Nanobody design against a DUF4019 domain-containing protein

The target is a DUF4019 domain-containing protein from Trinickia symbiotica.

Target sequence: MRGITGISRVVGACMFAALSTIAHGAEAGASADELLGDATLLLQQIDAGQYATVWQETATFVRAKFTADGFANGLSQSRKAVGAVDHRGWASVTRLIFSHDKAIPDGLYANVDYATWLTDGRVVYEMVSFQLGSDGRWYFTGYAPRLNQGAAPQARVDQKSAQ

Starting nanobody, numbered sequentially along the chain: QVQLVESVGGLVQPGDSLRLSCAASGPTSRFLYLAWFRQVPGKEREFVSHISRDGSTDYADSVEGRFTISRDSAKRTVYLQMNTLAPEDTAAYYCAASLGFSPIARRSEQYYSWGQGTLVTVSS

Computed backbone of the complex, before any changes:
């Protein structure tokens, strides 16, 4: 007769290591709220003519294309062409990925596009663009003001010349 | 309001060259970031090239080395020299303008004024 010798002590204490979910700062630049805050501050710096400060927050591949003086002049002239701003209203955020582009480094990018009310009553659109750096911070890449939201015309193969 | 007028395009043979021009006029025309886009019917509009006010240039991969953008600021005119044309270059070509300052100005949403477009046909 098989002796059932003593019920084995169930050493049922498998210590499952508690999985701690640690929030990583590696996604610090991914939040829409952080990006909108960065864009707001950047536009205030552009409005104030603080182009040396903007230069320090500019993506490396952009800084490689310009001198600091050329950058400041280009930004100043783009902002000057908009005119006097009354206020900025709503903004929209678009995120995009570049891959295998010759001119634009691989990675995550973002556009923050403002509706901007001018003191003369017109509404214009100001796009501020950013690259997510390897350090998780957003770096400025461009400023693109527009006098309308920008629908391109349909293709015209028989358009008569105005000239 | 900025107005853009393209030159007349053309019908050419493979390997030929063609030069397009675009004259800008109106308020702010001195501050323009100028670009060329093209569109094949039924396809998305494609970035071709842009030139900033300070002369910095950028090209789509498909045209780099064959096409050259240049600018005459005194005449407020931008040019697109298209060399070594191939059937895949057949499209409606559009001049576009922005007040912007951006090395990623390759998206049509960044441009607020457009020409009427001009057809370039490269026979197959």
């Amino acid at each position: 007769m098989r002796g059932i010798t003593g019920i084995s002590r169930v050493v049922g204490a498998c210590m499952f290591a508690a999985l701690s979910t640690i929030a990583h700062g590696a996604e610090a630049g991914a939040s829409a709220d952080e990006l909108l805050g960065d864009a707001t501050l950047l536009l205030q710096q552009i409005d104030a003519g603080q182009y040396a400060t903007v230069w320090q927050e500019t993506a490396t591949f952009v800084r490689a294309k310009f001198t600091a003086d050329g950058f400041a002049n280009g930004l100043s002239q783009s902002r000057k062409a908009v005119g006097a701003v009354d206020h900025r209203g709503w903004a929209s955020v678009t995120r995009l990925i570049f891959s295998h582009d010759k001119a634009i480094p691989d990675g995550l990018y973002a556009n923050v596009d403002y509706a901007t009310w001018l003191t003369d009553g017109r509404v214009v659109y100001e796009m501020v663009s950013f690259q997510l750096g390897s350090d998780g911070r957003w770096y400025f890449t461009g400023y693109a003001p527009r006098l309308n939201q920008g629908a391109a015309p349909q293709a015209r193969v028989d358009q008569k010349s105005a000239q | 309001q900025v107005q853009l007028v393209e030159s007349v395009g053309g019908l050419v043979q493979p390997g030929d060259s063609l030069r397009l021009s675009c004259a800008a006029s109106g308020p702010t025309s001195r501050f323009l970031y100028l670009a060329w886009f093209r569109q094949v019917p039924g396809k998305e509009r494609e970035f071709v090239s842009h030139i900033s006010r300070d002369g910095s240039t950028d090209y789509a991969d498909s045209v780099e080395g064959r096409f050259t953008i240049s600018r005459d600021s005194a005449k407020r005119t931008v040019y697109l020299q298209m060399n070594t044309l191939a059937p895949e270059d057949t499209a409606a070509y559009y001049c576009a303008a922005s007040l912007g300052f951006s090395p990623i100005a390759r998206r049509s949403e960044q441009y607020y004024s457009w020409g009427q477009g001009t057809l370039v046909t490269v026979s197959s």

All structures here are computed, and their implications for binding are predictions that no experiment has checked.

Round 1 puts tyrosine in place of Phe101 and arginine in place of Ser102 in the binder's CDR3. Phe101 rests against target Phe66, Phe71, Gly74 and Leu75 and makes a backbone hydrogen bond with target Tyr143, while Ser102 grazes target Thr141 and Gly142. Basically, the pair pushes predicted binding downward. No reliable pose emerges. Either the added hydroxyl or the bulky arginine could be responsible, and the starting design remains the running best.

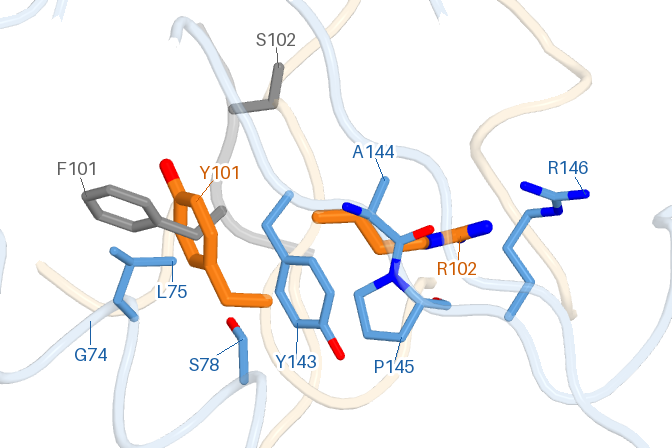
Tyrosine and arginine in place of binder Phe101 and Ser102, laid onto the earlier pose near target Leu75 and Tyr143, with old side chains gray, new ones orange and target residues blue. The close-ups each come from a single predicted structure, whose polar contacts are dashed; the text counts only contacts that most of the models share.

Round 2 puts tryptophan in place of CDR3 Glu109, which only brushes target Arg146. The variant is predicted to show weaker binding than the running best. Its placement is uncertain, but trading an acid for a bulky ring beside an arginine may sacrifice a helpful attraction.

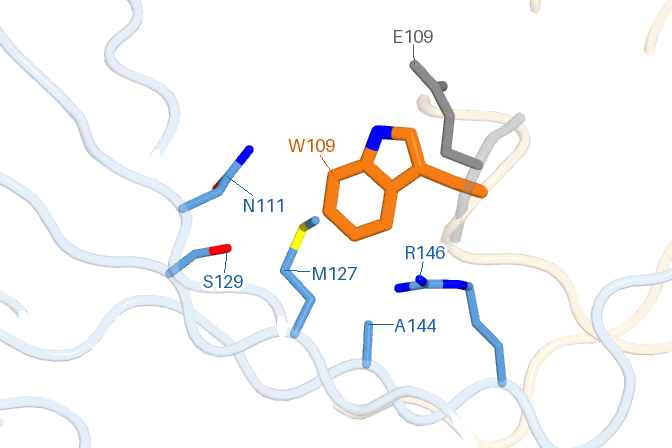
Tryptophan in place of binder Glu109, with target Met127, Ala144 and Arg146.

Round 3 puts aspartate in place of CDR1 Tyr33, which has no lasting target contact, and glutamate in place of CDR3 Gln110, which touches target Ala144. The pair is expected to make the nanobody a far tighter binder, and both changes are carried forward. Asp33 still makes no lasting contact and Glu110 still touches Ala144. Elsewhere, binder Phe31 meets target Gln77, binder Arg53 hydrogen-bonds to target Ser78, and binder Asp54 reaches target Phe66. The benefit may come from resettled loops, though neither change can be credited alone.

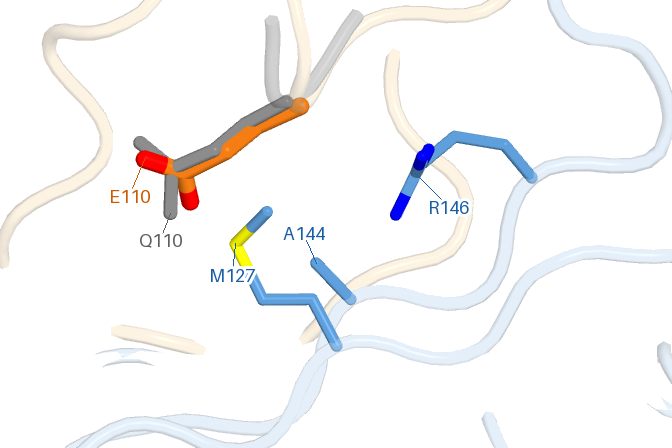
Glutamate in place of binder Gln110, with target Met127, Ala144 and Arg146.

Round 4 puts glycine in place of binder Phe101, the ring lying against target Phe66, Phe71, Gly74 and Leu75. Basically, this sends predicted binding steeply downward, and no dependable pose is found. Glycine probably leaves that hydrophobic pocket empty and loosens the loop.

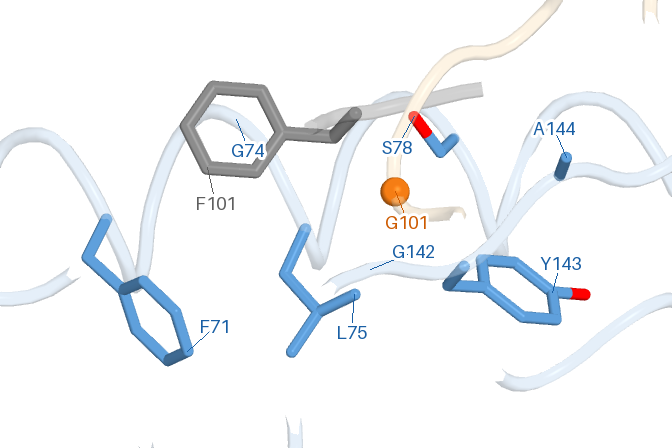
Glycine in place of binder Phe101, laid onto the earlier pose near target Phe71, Gly74 and Leu75.

Round 5 puts methionine in place of CDR2 Ser56, which touches target Phe66. The variant is predicted to bind on par with the running best, and is not kept. Met56 reaches target Lys65 as well as Phe66, and binder Asp61 escapes the like charge of target Asp101. However, binder Asp54 leaves Phe66 and binder Ser102 loses a hydrogen bond to the backbone of target Thr141, so gains and losses may cancel.

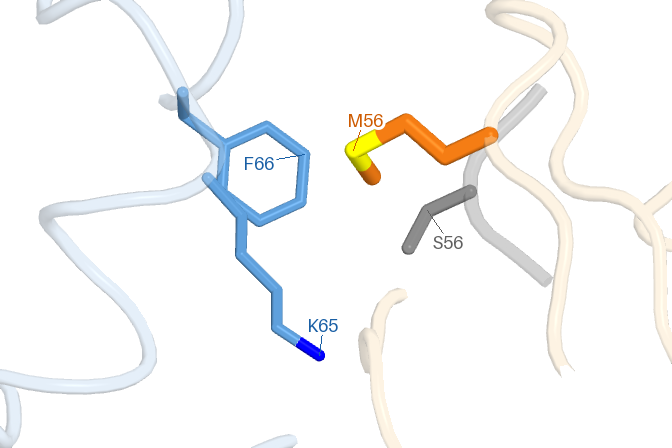
Methionine in place of binder Ser56, with target Lys65 and Phe66.

Round 6 puts phenylalanine in place of CDR3 Ile104, which contacts the target's Phe61 and the target's own Ile104. The change is expected to make a tighter binder, and joins the running best. The ring keeps both partners and may fill this hydrophobic patch more fully. The pose also moves: binder Leu32 meets target Gln77 and Ser78, and binder Arg53 meets target Gly74, while binder Phe31, Asp54 and Ser56 give up contacts.

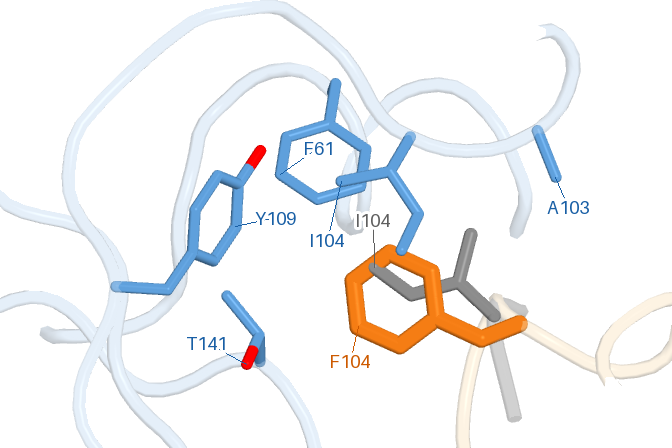
Phenylalanine in place of binder Ile104, with target Phe61, Ile104 and Tyr109.

Round 7 puts isoleucine in place of CDR1 Leu32, which touches target Gln77 and Ser78, and serine in place of binder Phe101, the occupant of the pocket at target Phe71. Basically, the pair drives predicted binding far downward. The binder shifts, and Ile32 has no lasting contact. Ser101 retains the backbone bond to target Tyr143 but, of the pocket residues, touches only Leu75. An underfilled pocket would agree with the glycine result, although isoleucine may share the blame.

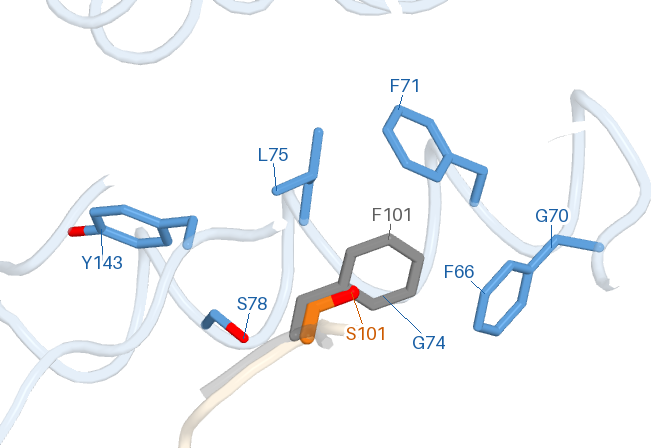
Serine in place of binder Phe101, with target Phe66, Phe71, Leu75 and Tyr143.

Round 8 puts proline in place of CDR3 Ser108, which has no persistent contact with the target. The variant is expected to bind much more weakly than the running best. Proline makes no lasting contact either, but the pose changes, parting binder Leu32, Arg53 and Arg107 from target Ser78, Gly74 and Ile104, respectively. Its restricted backbone may distort the loop.

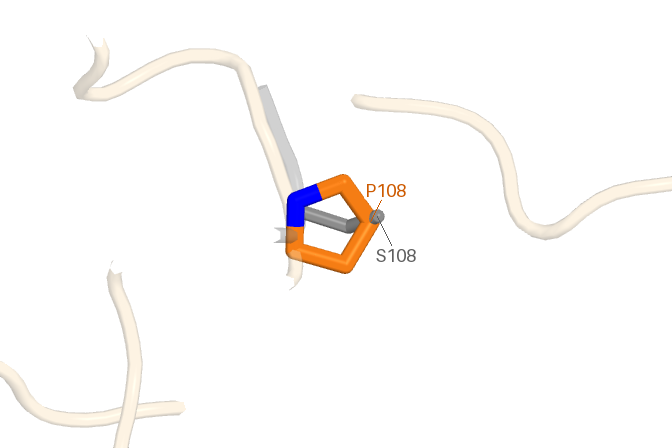
Proline in place of binder Ser108, with no target residue near enough to draw.

Round 9 puts alanine in place of CDR3 Leu99, whose side chain lies against target Ala81 and Leu147 and whose backbone hydrogen-bonds to target Ser78. This is predicted to make a far looser binder. The hydrogen bond survives, but both nonpolar contacts vanish and the pose moves. A methyl group seems too short to bridge Ala81 and Leu147.

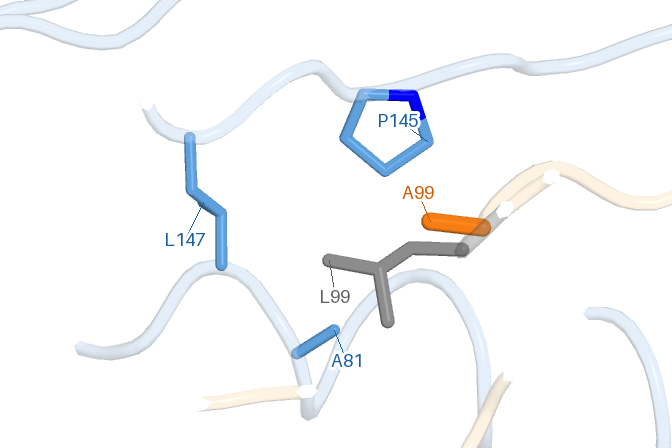
Alanine in place of binder Leu99, with target Ala81, Pro145 and Leu147.

Round 10 puts glutamine in place of binder Phe104, which sits against target Phe61 and Ile104. Basically, predicted binding falls sharply, and the complex cannot be placed with confidence. A polar amide probably suits this greasy patch much less well than isoleucine or phenylalanine.

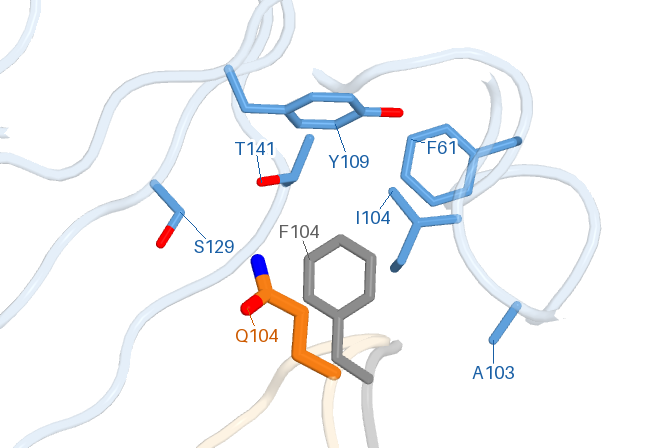
Glutamine in place of binder Phe104, with target Phe61, Ile104 and Thr141.

Round 11 puts leucine in place of CDR2 Arg53 and proline in place of binder Phe104. The arginine hydrogen-bonds to target Ser78 and the backbone of target Gly74, and the ring contacts target Phe61 and Ile104. The variant is predicted to show far weaker binding than the running best. No trustworthy pose appears. Leucine's side chain cannot donate hydrogen bonds and proline offers less hydrophobic surface, so either could contribute.

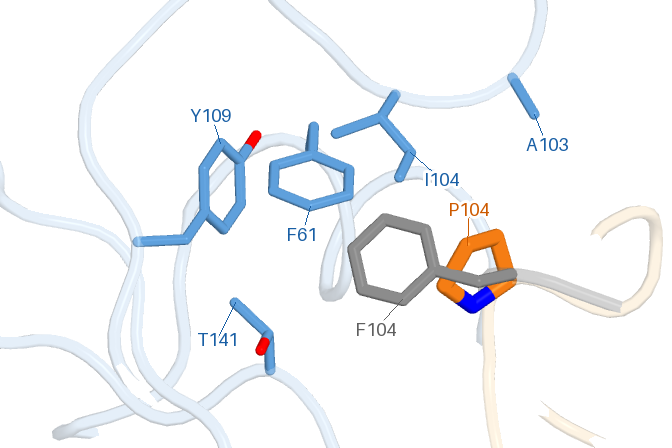
Proline in place of binder Phe104, laid onto the earlier pose near target Phe61 and Ile104.

Round 12 puts asparagine in place of CDR1 Thr28, which touches target Leu147. This is expected to make the nanobody a much looser binder. Asn28 touches target Ala81 instead, and the shifted binder gains a salt bridge from its Asp61 to target Lys102. Binder Leu32 and Arg53 lose packing against the target helix spanning Gly74 to Ser78, which may outweigh that gain.

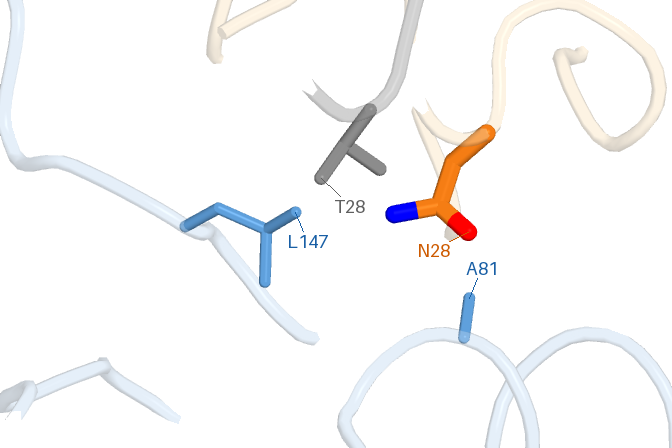
Asparagine in place of binder Thr28, with target Ala81 and Leu147.

Round 13 puts glutamine in place of CDR3 Tyr112, which lies against target Arg146. Basically, predicted binding goes nowhere, and tyrosine stays. Glutamine maintains the contact, although the pose moves and binder framework residues Gln39 and Arg45 lose hydrogen bonds to the backbone of target Ala155 and Pro153. An aromatic ring appears dispensable here.

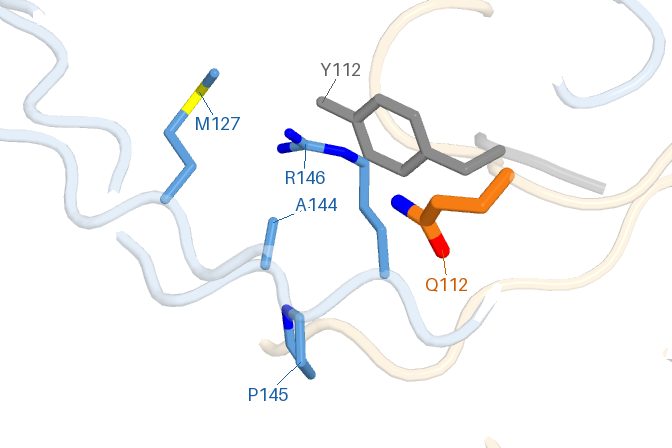
Glutamine in place of binder Tyr112, with target Pro145 and Arg146.

Round 14 puts aspartate in place of CDR3 Pro103, which nestles against target Phe61, Val62 and Lys65. The variant is expected to bind far more weakly than the running best, and it yields no credible pose. Despite the nearby lysine, a charge probably fits poorly on this largely nonpolar surface, and the loop also loses proline's stiffness.

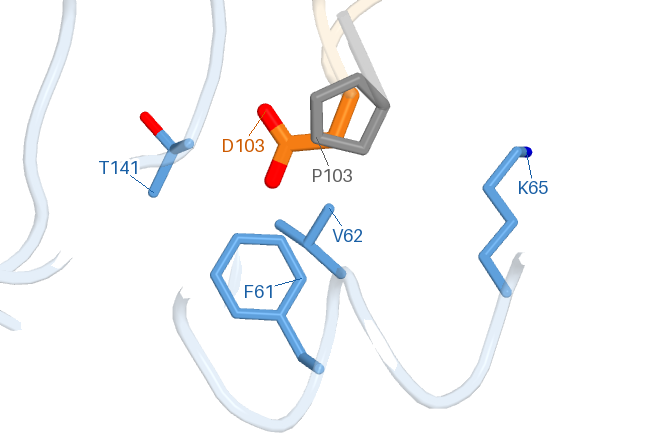
Aspartate in place of binder Pro103, laid onto the earlier pose near target Phe61, Val62 and Lys65.

Round 15 puts isoleucine in place of binder Tyr112, the neighbor of target Arg146. This is predicted to make a far looser binder than the running best. The Arg146 contact persists and CDR3 picks up target Phe98, Thr141 and Gly142, but binder Leu32 and Arg53 lose packing on the target helix. Since glutamine is tolerated, the trouble may be isoleucine's branching near the backbone or its lack of a polar group.

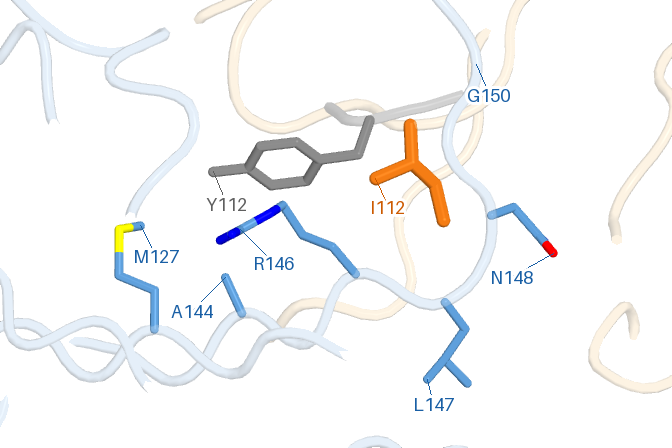
Isoleucine in place of binder Tyr112, with target Arg146, Leu147 and Asn148.

Round 16 puts arginine in place of binder Pro103, which touches target Phe61, Val62 and Lys65. Basically, the change pushes predicted binding a long way down. In an altered pose, Arg103 still meets Phe61 and Lys65, but loses Val62 and brings its positive charge near the lysine's. With aspartate also faring badly, the site seems to prefer proline's compact, uncharged ring.

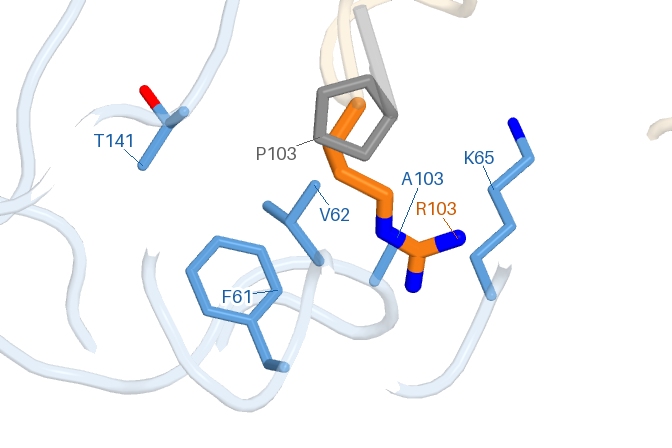
Arginine in place of binder Pro103, with target Phe61, Val62 and Lys65.

Round 17 puts methionine in place of binder Phe101, which contacts target Phe66, Phe71, Gly74 and Leu75. The variant is predicted to show weaker binding than the running best. Methionine preserves those contacts and the backbone bond to target Tyr143, though binder Leu32 leaves target Ser78. A flexible chain may fill this aromatic-lined pocket less snugly than a flat ring.

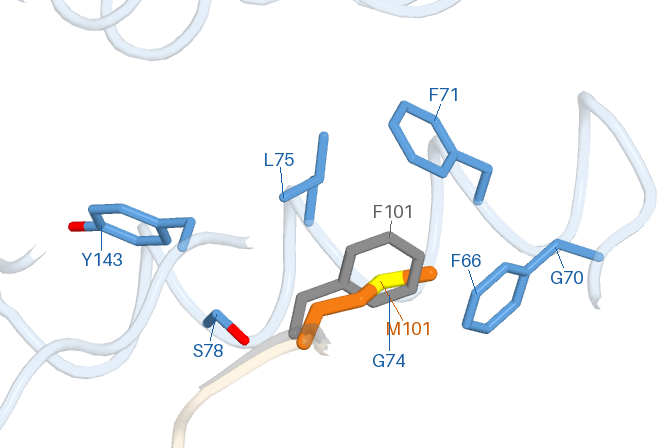
Methionine in place of binder Phe101, with target Phe66, Phe71, Leu75 and Tyr143.

Round 18 puts tryptophan in place of binder Phe101, in the same pocket of target Phe66, Phe71, Gly74 and Leu75. This is expected to make a tighter binder, and it becomes the running best. Trp101 keeps those partners and the bond to target Tyr143, and adds a hydrogen bond to the backbone of target Phe71. A larger ring with its own hydrogen-bond donor plausibly explains the gain. As the pose adjusts, binder Asp61 forms a salt bridge with target Lys102, and binder Arg30 meets target Leu147 while nearing the like charge of target Arg122. Binder Leu32, Phe104 and Arg107 lose their respective contacts with target Ser78, Phe61 and Ile104.

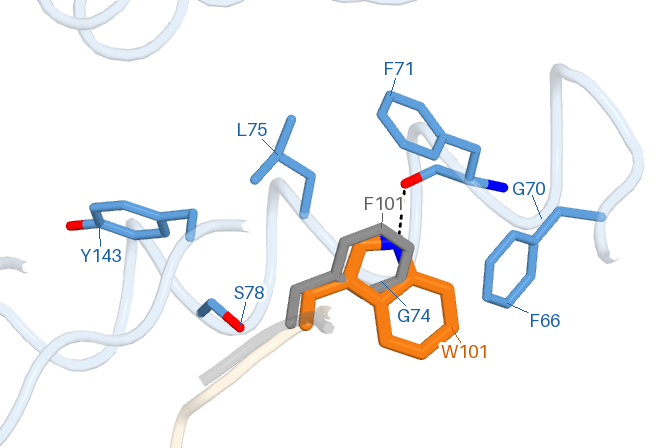
Tryptophan in place of binder Phe101, with target Phe66, Phe71, Leu75 and Tyr143.

The overall best design carries Asp33, Trp101, Phe104 and Glu110. It is predicted to bind far better than the starting nanobody, with a confidently modeled interface.

Final sequence: QVQLVESVGGLVQPGDSLRLSCAASGPTSRFLDLAWFRQVPGKEREFVSHISRDGSTDYADSVEGRFTISRDSAKRTVYLQMNTLAPEDTAAYYCAASLGWSPFARRSEEYYSWGQGTLVTVSS

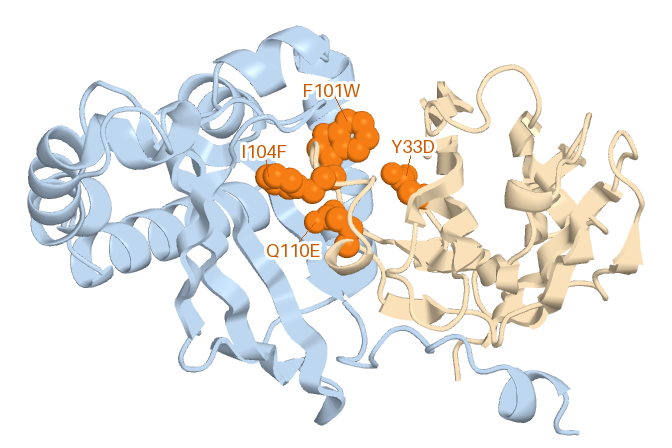
The final complex, with the target pale blue, the binder pale orange and side chains that differ from the start shown as orange spheres.

For this target, the predictions favor a hydrophobic CDR3 core. Binder position 101 does best with a large aromatic, especially tryptophan, in the pocket of target Phe66, Phe71, Gly74 and Leu75. Position 99 favors leucine's reach to target Ala81 and Leu147, position 103 proline against target Phe61 and Val62, and position 104 phenylalanine, which finally lies against target Phe98, Ile104 and Thr141. Around this core, the favored design has binder Arg53 hydrogen-bonding to the target helix and the framework holding target Ala152, Pro153 and Ala155. Asp33 and Glu110 are supported only as a pair, while methionine at 56 and glutamine at 112 are about neutral.

The predictions argue against small side chains at binder positions 99 and 101, either charge at 103 and a polar amide at 104. They also disfavor asparagine at 28, proline at 108, tryptophan at 109 and isoleucine at 112, so even residues with little or no target contact deserve care, probably because some of them help set the pose.